# Antibody substitutions against 7,8-dihydroneopterin aldolase

The target, 7,8-dihydroneopterin aldolase from Pseudomonadota: MKGVVTIKGLEPETVIGCYDWEREIKQRLVIDLAMTTDFSAAAKSDDLPDALDYAAISEHVIAFVEGTNFQLLEALSAAIATEIFQNWPVFQLRIDIDKPGAVKTASSVGVSLTVDRADVL

The starting antibody Fv: VH: QVQLVQSGAEVKKPGSSVKVSCKASGYSFDIQFISWVRQAPGQGLEWMGRIIALFDVTNYAQKFQGRVTITADKSTSTAYMELSSLRSEDTAVYYCARLSNDINMVDVMAYWGQGTTVTVSS VL: QSVLTQPPSASGTPGQRVTISCSGSSSNIGRYGVNWYQQLPGTAPKLLIYDNNKRPRGVPDRFSGSKSGTSASLAISGLQSEDEADYYCAAMESPLGYIVFGGGIKLTVL

Co-folded model of the target and the binder:
């Protein structure tokens, strides 16, 4: 029984972007995650240890992103995916990263990555 | 099948640096995560940090922040750990370890190098 | 900073069952799978148990693991002289993703 665990609105601050001024500041990102995992054990037992720990994942993703300094959102999204796949039993991952205010004529720009574990690890 | 082969033993003076190499080989080699763990004589295992080699992203234990540098050369399938400002308490065996890619073995140091003895003495 | 706690030593006689403990916190053992490593004298550590109670290929079923709350246990049944080694528990720790080890326990087979 496969299902999707979602986390919406993670707001880490990190160094991101290619311009010299971007290398010197931290910018707020908005990150959504959708993680495909096996629900069978948790659905049967109703026991917390059998479920994907979205609180631990949330805390870790924020800490991970805040420790990075990528230039491209594409590279950051791939690194987040690799980190999640290595540390949690996730089959497929959708990551949306928004960079609010990065383009004055847009409210936000961003990337969306959908990736299978086998394609990254 | 995956083998991690580390560089040989080193004797160093206090205040100097050491750089230990860890070369991966095997049928389906793919350097993703390499951790470094040390063990002082008669002591337990101590995690130093790791690198995600594909992205050059490091995570260092607080104790080693500012003294440790972990790097990787994807073209040679080799990871490196450099420890600077050596002191006598840095005398230890230094291990590299690779995390498993298996969805059933997450967060597992499945493959270990043979260890590199570093002795810091005046 | 959390450190996993293990007794420094344990002993048993051949054929006996021994239990090795590991105590942590809600930021490590309480939310992440526990791995166990065996280190024979003069060798690198070797994976013994992963994800609390799972055995990799080649590890005898007389090794078993369990976790309850923030504590983990490794049990060795049918103790043999070659089981004399150091045993380390390990887990990931939130939020920075460090790996934390127990202090290790020296098992002596008498």

The site is largely helical. It includes the acidic Asp53, Glu59 and Glu83, the polar Gln86 and Asn87, and nonpolar surfaces around Phe64, Phe70 and Trp88 to Phe91. Antibody residues are marked VH or VL, and all others belong to the target. Numbering is sequential along each chain and follows no antibody scheme.

All structures and binding outcomes here are model predictions, not experimental findings. Each round modifies the reference, the best design so far.

## Round 1: VL R31L

Problem: What happens when leucine replaces VL Arg31 in CDR-L1?

Solution: The variant ranks far worse, so the starting design remains the reference. The arginine forms salt bridges with Asp53 and Glu59 and rests against Ala56. With leucine, the model cannot place the antibody reliably. Losing the positive charge opposite two carboxylates is a plausible cause.

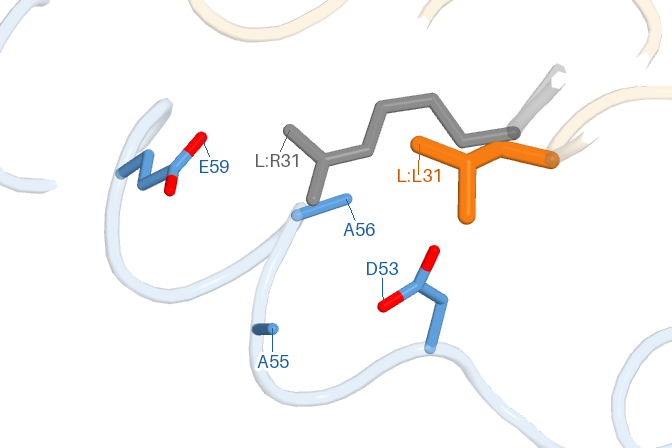
VL R31L is shown with the old side chain in gray, the new one in orange, and target Asp53, Ala55, Ala56 and Glu59 in blue. Only one of the repeated predictions is pictured each time, with dashes for its possible hydrogen bonds; some don't hold up in repeat predictions, and the text doesn't count them.

## Round 2: VH D107N

Problem: How does turning VH Asp107 in CDR-H3 into its neutral amide affect the design?

Solution: It is predicted to bind more tightly, and D107N is carried forward. Both residues make the same backbone-to-backbone hydrogen bond with Gln86, so that contact does not explain the gain. Shedding a negative charge may help at this acidic site.

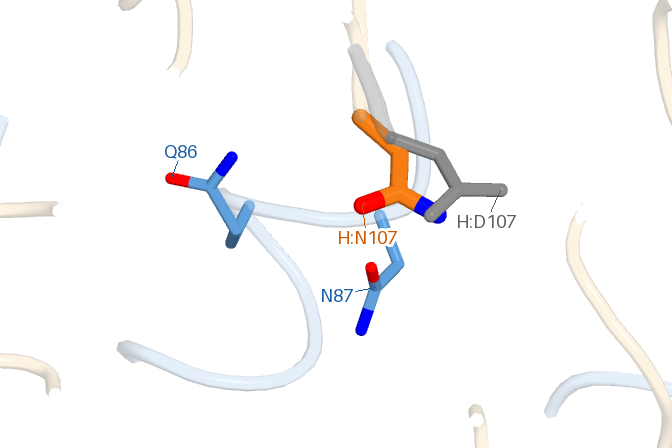
VH D107N is shown beside target Gln86 and Asn87.

## Round 3: VH S100R

Problem: VH Ser100 in CDR-H3 becomes arginine. What follows?

Solution: By the model, binding is far less likely, and serine stays. It only grazes Gln86, while the arginine variant has no dependable pose to inspect. A long, charged side chain may not fit this part of the loop.

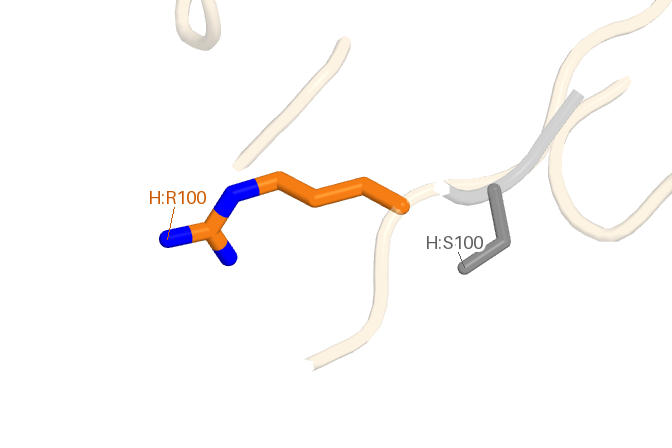
VH S100R is laid onto the earlier design's pose, with no target residue close enough to draw.

## Round 4: VH I52V

Problem: What is the effect of shortening VH Ile52 in CDR-H2 to valine?

Solution: The variant is expected to be a weaker binder and is set aside. Valine keeps isoleucine's contact with Thr82 and adds Gln86. VH Arg50 also engages Gln86 and VH Phe55 reaches Val120, but VH Leu99 loses its packing against Gln86. These exchanges do not clearly explain the decline, and they show that new contacts need not mean a better design.

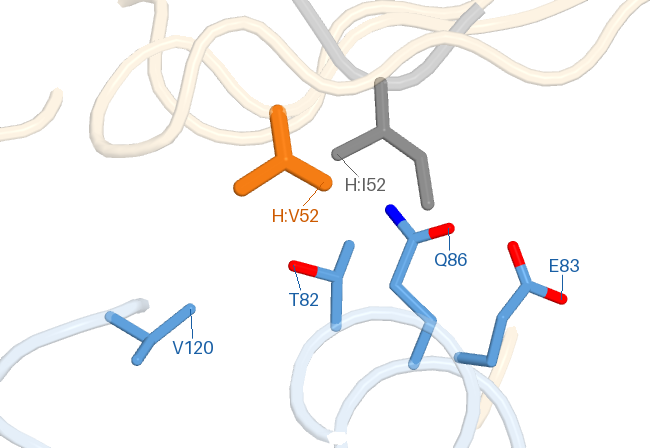
VH I52V appears with target Thr82, Glu83, Gln86 and Val120.

## Round 5: VH L54I

Problem: How does isoleucine compare with its isomer at VH Leu54 in CDR-H2?

Solution: The two rank about the same, and leucine is retained. Leucine skims Val120, and isoleucine skims Thr82, Asp119 and Val120. Elsewhere, VH Val106 gains packing against Pro89. The position seems too peripheral for a shifted branch point to matter.

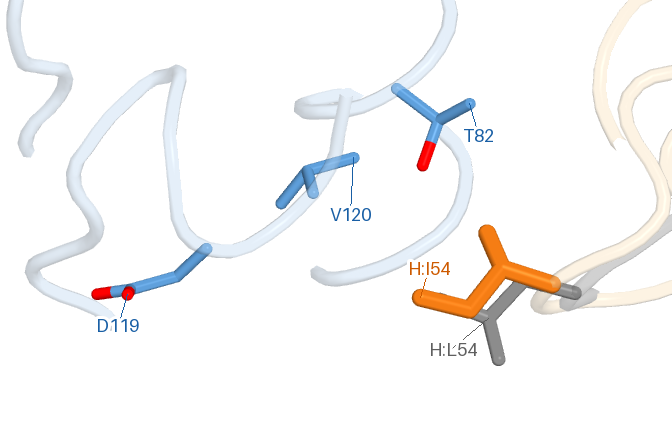
VH L54I is drawn with target Thr82, Asp119 and Val120.

## Round 6: VH I103Y

Problem: What does tyrosine do in place of VH Ile103 in CDR-H3?

Solution: Predicted binding is weaker, so the reference stands. Isoleucine lies against Pro89, Phe91 and Arg117. Tyrosine keeps these, adds Val90, and hydrogen-bonds to Thr37 and the backbones of Asp38 and Pro89. The contacts alone do not account for the result. Perhaps the new bonds fail to repay the cost of fitting a ring and stripping water from its hydroxyl.

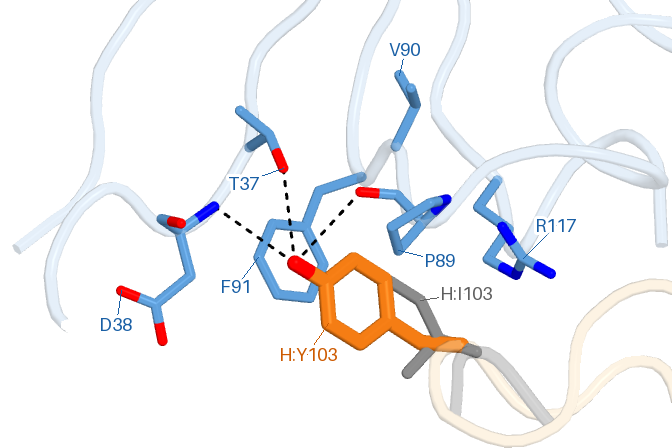
VH I103Y is shown among target Thr37, Asp38, Pro89, Val90, Phe91 and Arg117.

## Round 7: VH I103L

Problem: What if the same VH Ile103 becomes leucine?

Solution: The ranking is essentially unchanged, and isoleucine stays. Leucine covers Pro89, Phe91 and Arg117 as before, plus Val90. VH Phe55 picks up Phe70, and the backbone of VH Asp102 hydrogen-bonds to Arg117. This patch apparently accepts either aliphatic shape.

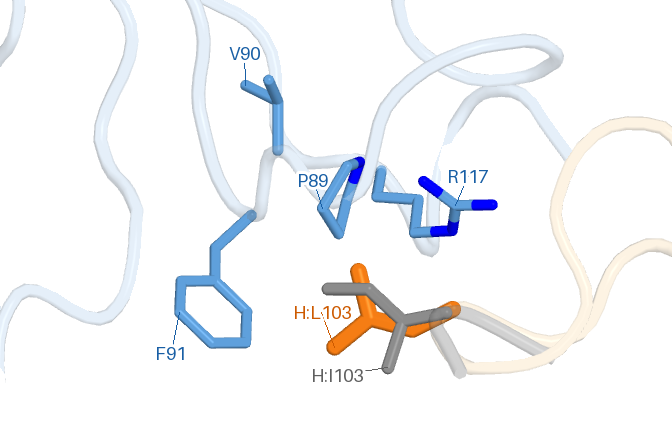
VH I103L appears with target Pro89, Val90, Phe91 and Arg117.

## Round 8: VH F33S

Problem: VH Phe33 in CDR-H1 shrinks to serine. How does the design fare?

Solution: It is expected to be a stronger binder and becomes the reference. Phenylalanine presses against Gln86 and Leu121, whereas serine only brushes Gln86. Packing appears elsewhere: VH Ile31 with Val120, VH Phe55 with Phe70, and VH Val106 with Pro89. Removing the ring may let the surrounding loops settle against the target.

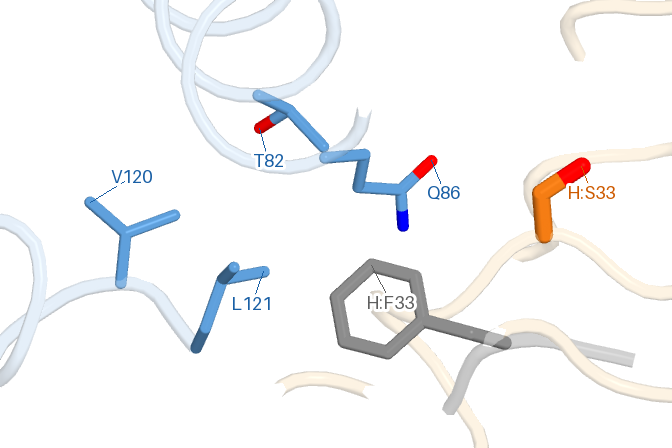
VH F33S is drawn with target Thr82, Gln86, Val120 and Leu121.

## Round 9: VH L54F and VL I99A

Problem: What comes of pairing phenylalanine at VH 54 in CDR-H2 with alanine at VL 99 in CDR-L3?

Solution: The pair ranks better, and both substitutions are kept. Neither position contacts the target steadily, before or after. Within CDR-L3, VL Leu96 gains packing against His60 and Phe64, and VL Tyr98 against His60, while VL Met92 loses His60. The effect looks indirect, and neither substitution can be credited alone.

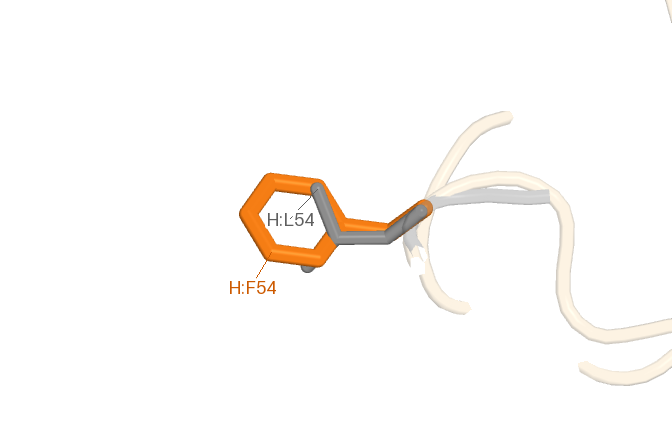
VH L54F is shown with no target residue near enough to draw.

## Round 10: VH R50Q

Problem: How does glutamine serve in place of VH Arg50 in CDR-H2?

Solution: The variant is predicted to bind far more weakly and is dropped. The salt bridge to Glu83 gives way to a hydrogen bond with Gln86, and the antibody shifts. VH Gln32 gains Val120 and Leu121, and VH Ile52 gains Thr82, but VH Ile31 loses Thr82 and Gln86, and VH Phe55 loses Phe70. The charge pair probably anchors the orientation in a way that a neutral amide cannot.

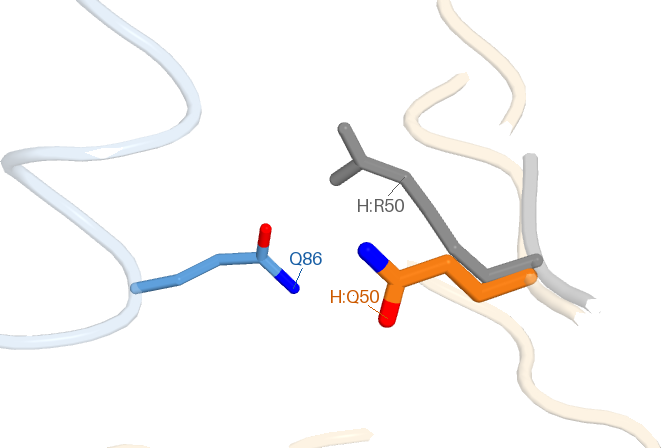
VH R50Q appears with target Gln86, the old binder laid onto the new pose.

## Round 11: VH S33H

Problem: What happens when VH Ser33 in CDR-H1 becomes histidine?

Solution: This design ranks worse, leaving serine in place. Both residues make only glancing contact with Gln86, so the contacts offer no explanation. Together with the earlier phenylalanine, the result suggests that rings are too bulky here.

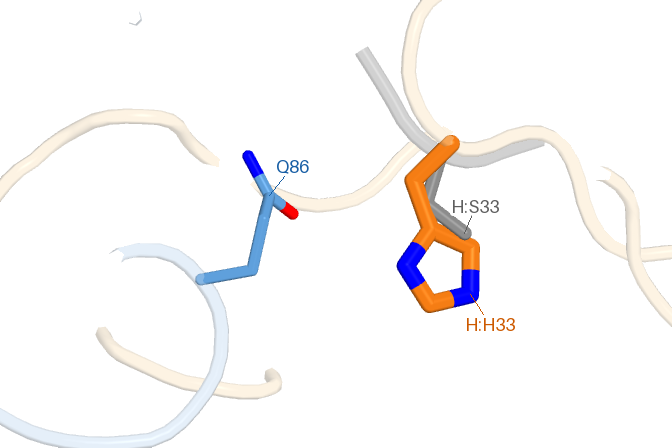
VH S33H is shown beside target Gln86.

## Round 12: VL R31H and VL S94Y

Problem: Histidine enters at VL 31 in CDR-L1 and tyrosine at VL 94 in CDR-L3. What is their joint effect?

Solution: The model finds binding far less likely, and neither is kept. Histidine, mostly uncharged at neutral pH, offers a hydrogen bond to Asp53 in place of arginine's salt bridges. Tyrosine packs against Ala56 and Glu59, which serine hardly reaches, and hydrogen-bonds to Glu59. VH Ile31, VH Val57 and VH Leu99 lose packing against Thr82, Phe70 and Gln86, respectively. The lost charge is a likely factor, though the two effects cannot be separated.

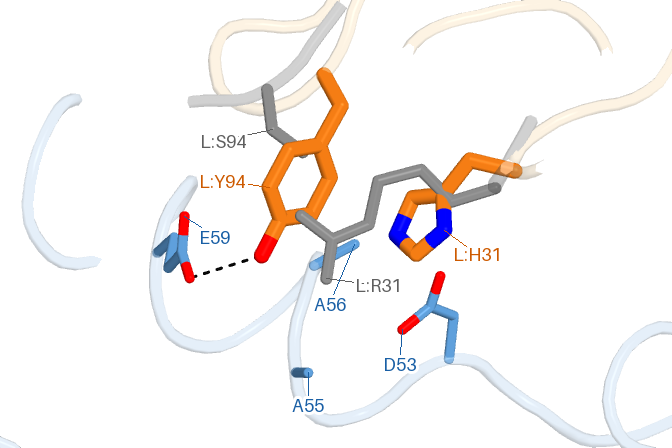
VL R31H and VL S94Y are drawn with target Asp53, Ala55, Ala56 and Glu59.

## Round 13: VL R31M

Problem: How does methionine compare with VL Arg31 in CDR-L1?

Solution: A weaker binder is expected, so arginine stays. Methionine preserves the Ala56 contact but cannot form the salt bridges. VL Ser94 gains a hydrogen bond to Glu59, while VH Asn107 loses one to Asn87, and VL Tyr32 and VL Leu96 lose packing against Trp88 and His60, respectively. A long, flexible chain seems to replace only the nonpolar part of arginine's role.

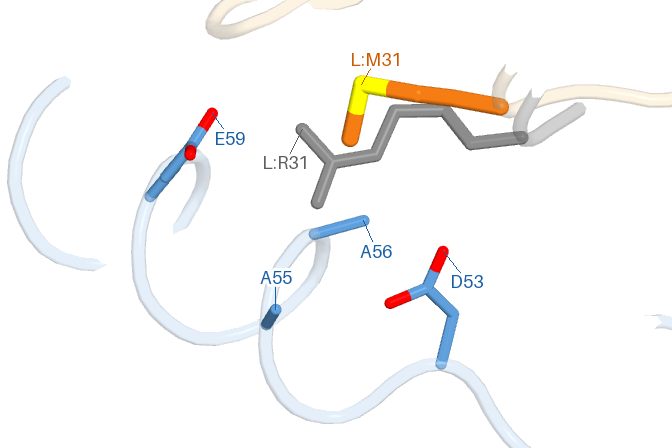
VL R31M appears with target Asp53, Ala55, Ala56 and Glu59.

## Round 14: VH S33T

Problem: What does threonine's extra methyl group do at VH Ser33 in CDR-H1?

Solution: Predicted binding is about the same, and the reference keeps serine. Threonine turns a faint contact with Gln86 into a hydrogen bond, while VL Pro95 loses its packing against Ala63. Either small hydroxyl side chain appears to fit.

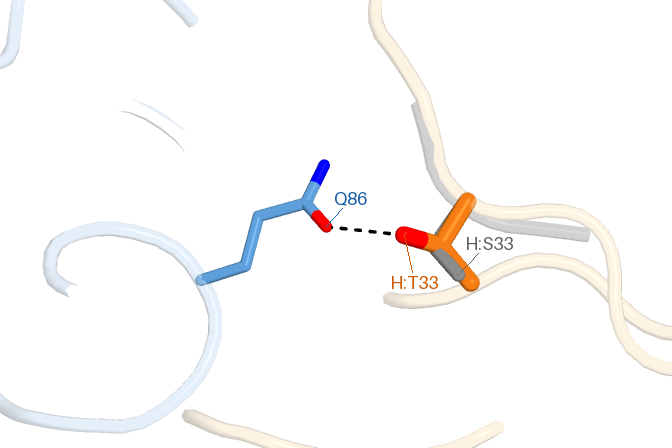
VH S33T is shown next to target Gln86.

## Round 15: VH R50L and VL Y32F

Problem: What results from leucine at VH 50 in CDR-H2 together with phenylalanine at VL 32 in CDR-L1?

Solution: The combination ranks far worse and is discarded. Leucine loses the Glu83 salt bridge and finds no lasting partner. Phenylalanine keeps tyrosine's contact with Ala56 but not with Trp88. VH Ile31 also loses Thr82 and Gln86, and VH Phe55 loses Thr82. Round 10 points to the missing arginine, although VL Y32F may contribute.

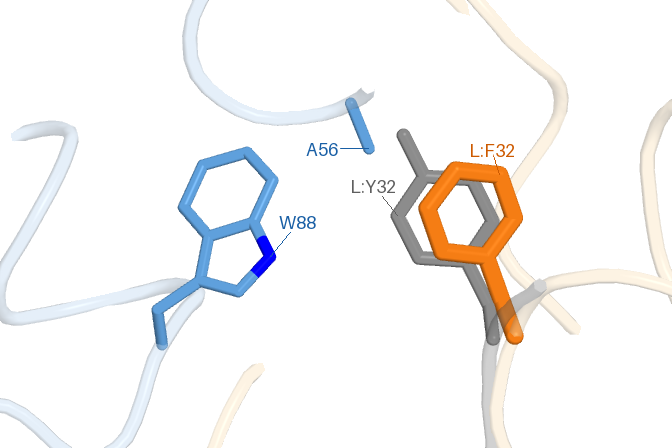
VL Y32F is drawn with target Ala56 and Trp88.

## Round 16: VH I103F and VL R31Y

Problem: How does the design respond to phenylalanine at VH 103 in CDR-H3 and tyrosine at VL 31 in CDR-L1?

Solution: It is predicted to bind much more weakly, and the reference is unchanged. Phenylalanine keeps Phe91 and Arg117, trades Pro89 for Ala118, and adds a backbone hydrogen bond to Arg117. Tyrosine retains Ala56 but replaces the salt bridges with a hydrogen bond to Glu59. VH Asn107 loses its bond to Asn87, and VL Pro95 loses Glu59 and His60. The decline fits the other replacements of VL Arg31, but the share due to VH I103F is unknown.

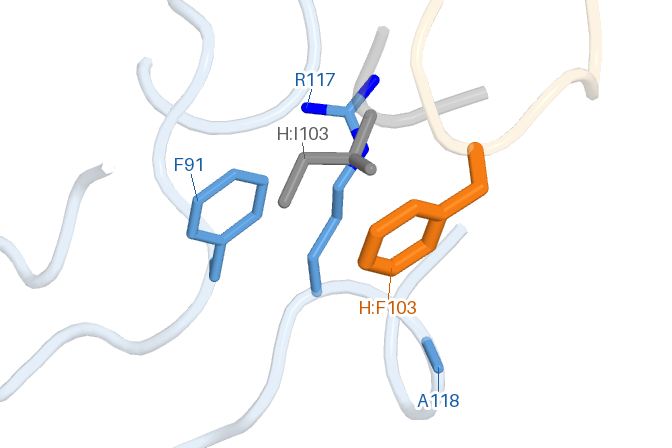
VH I103F appears with target Phe91, Arg117 and Ala118, the old binder laid onto the new pose.

## The resulting design

The best design is the reference from round 9, carrying VH F33S, VH L54F, VH D107N and VL I99A. It ranks far better than the start, and its interface is predicted with confidence.

Its sequence: VH: QVQLVQSGAEVKKPGSSVKVSCKASGYSFDIQSISWVRQAPGQGLEWMGRIIAFFDVTNYAQKFQGRVTITADKSTSTAYMELSSLRSEDTAVYYCARLSNDINMVNVMAYWGQGTTVTVSS VL: QSVLTQPPSASGTPGQRVTISCSGSSSNIGRYGVNWYQQLPGTAPKLLIYDNNKRPRGVPDRFSGSKSGTSASLAISGLQSEDEADYYCAAMESPLGYAVFGGGIKLTVL

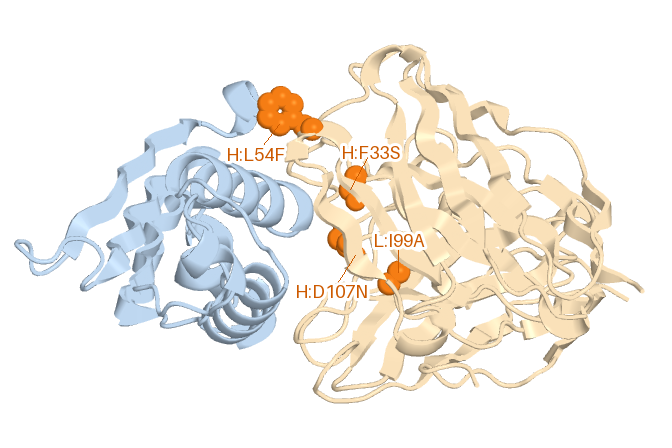
The whole final complex shows the target in pale blue and the antibody in pale orange, with side chains that differ from the start as orange spheres.

## What this target wants from a binder

The predictions most clearly favor two positive charges: VL Arg31 opposite Asp53 and Glu59, and VH Arg50 opposite Glu83. Every variant lacking either ranks worse, even when the replacement makes a hydrogen bond.

Nonpolar side chains supply much of the modelled packing. VH Phe55 covers Phe70, Ala78, Ala79 and Thr82, VH Val57 meets Phe64 and Phe70, and VH Val106 and VL Tyr32 both touch Trp88. VL Pro95, VL Leu96 and VL Tyr98 gather around His60. At VH 103, facing Pro89, Phe91 and Arg117, isoleucine and leucine do about equally well.

Near Gln86, the model prefers a small serine or threonine at VH 33, neutral asparagine over aspartate at VH 107, and isoleucine over valine at VH 52. VH Phe54 and VL Ala99 are supported only as a pair.

The predictions argue against rings at VH 33, arginine at VH 100, tyrosine at VH 103 and, most consistently, leaving either acidic patch without its arginine.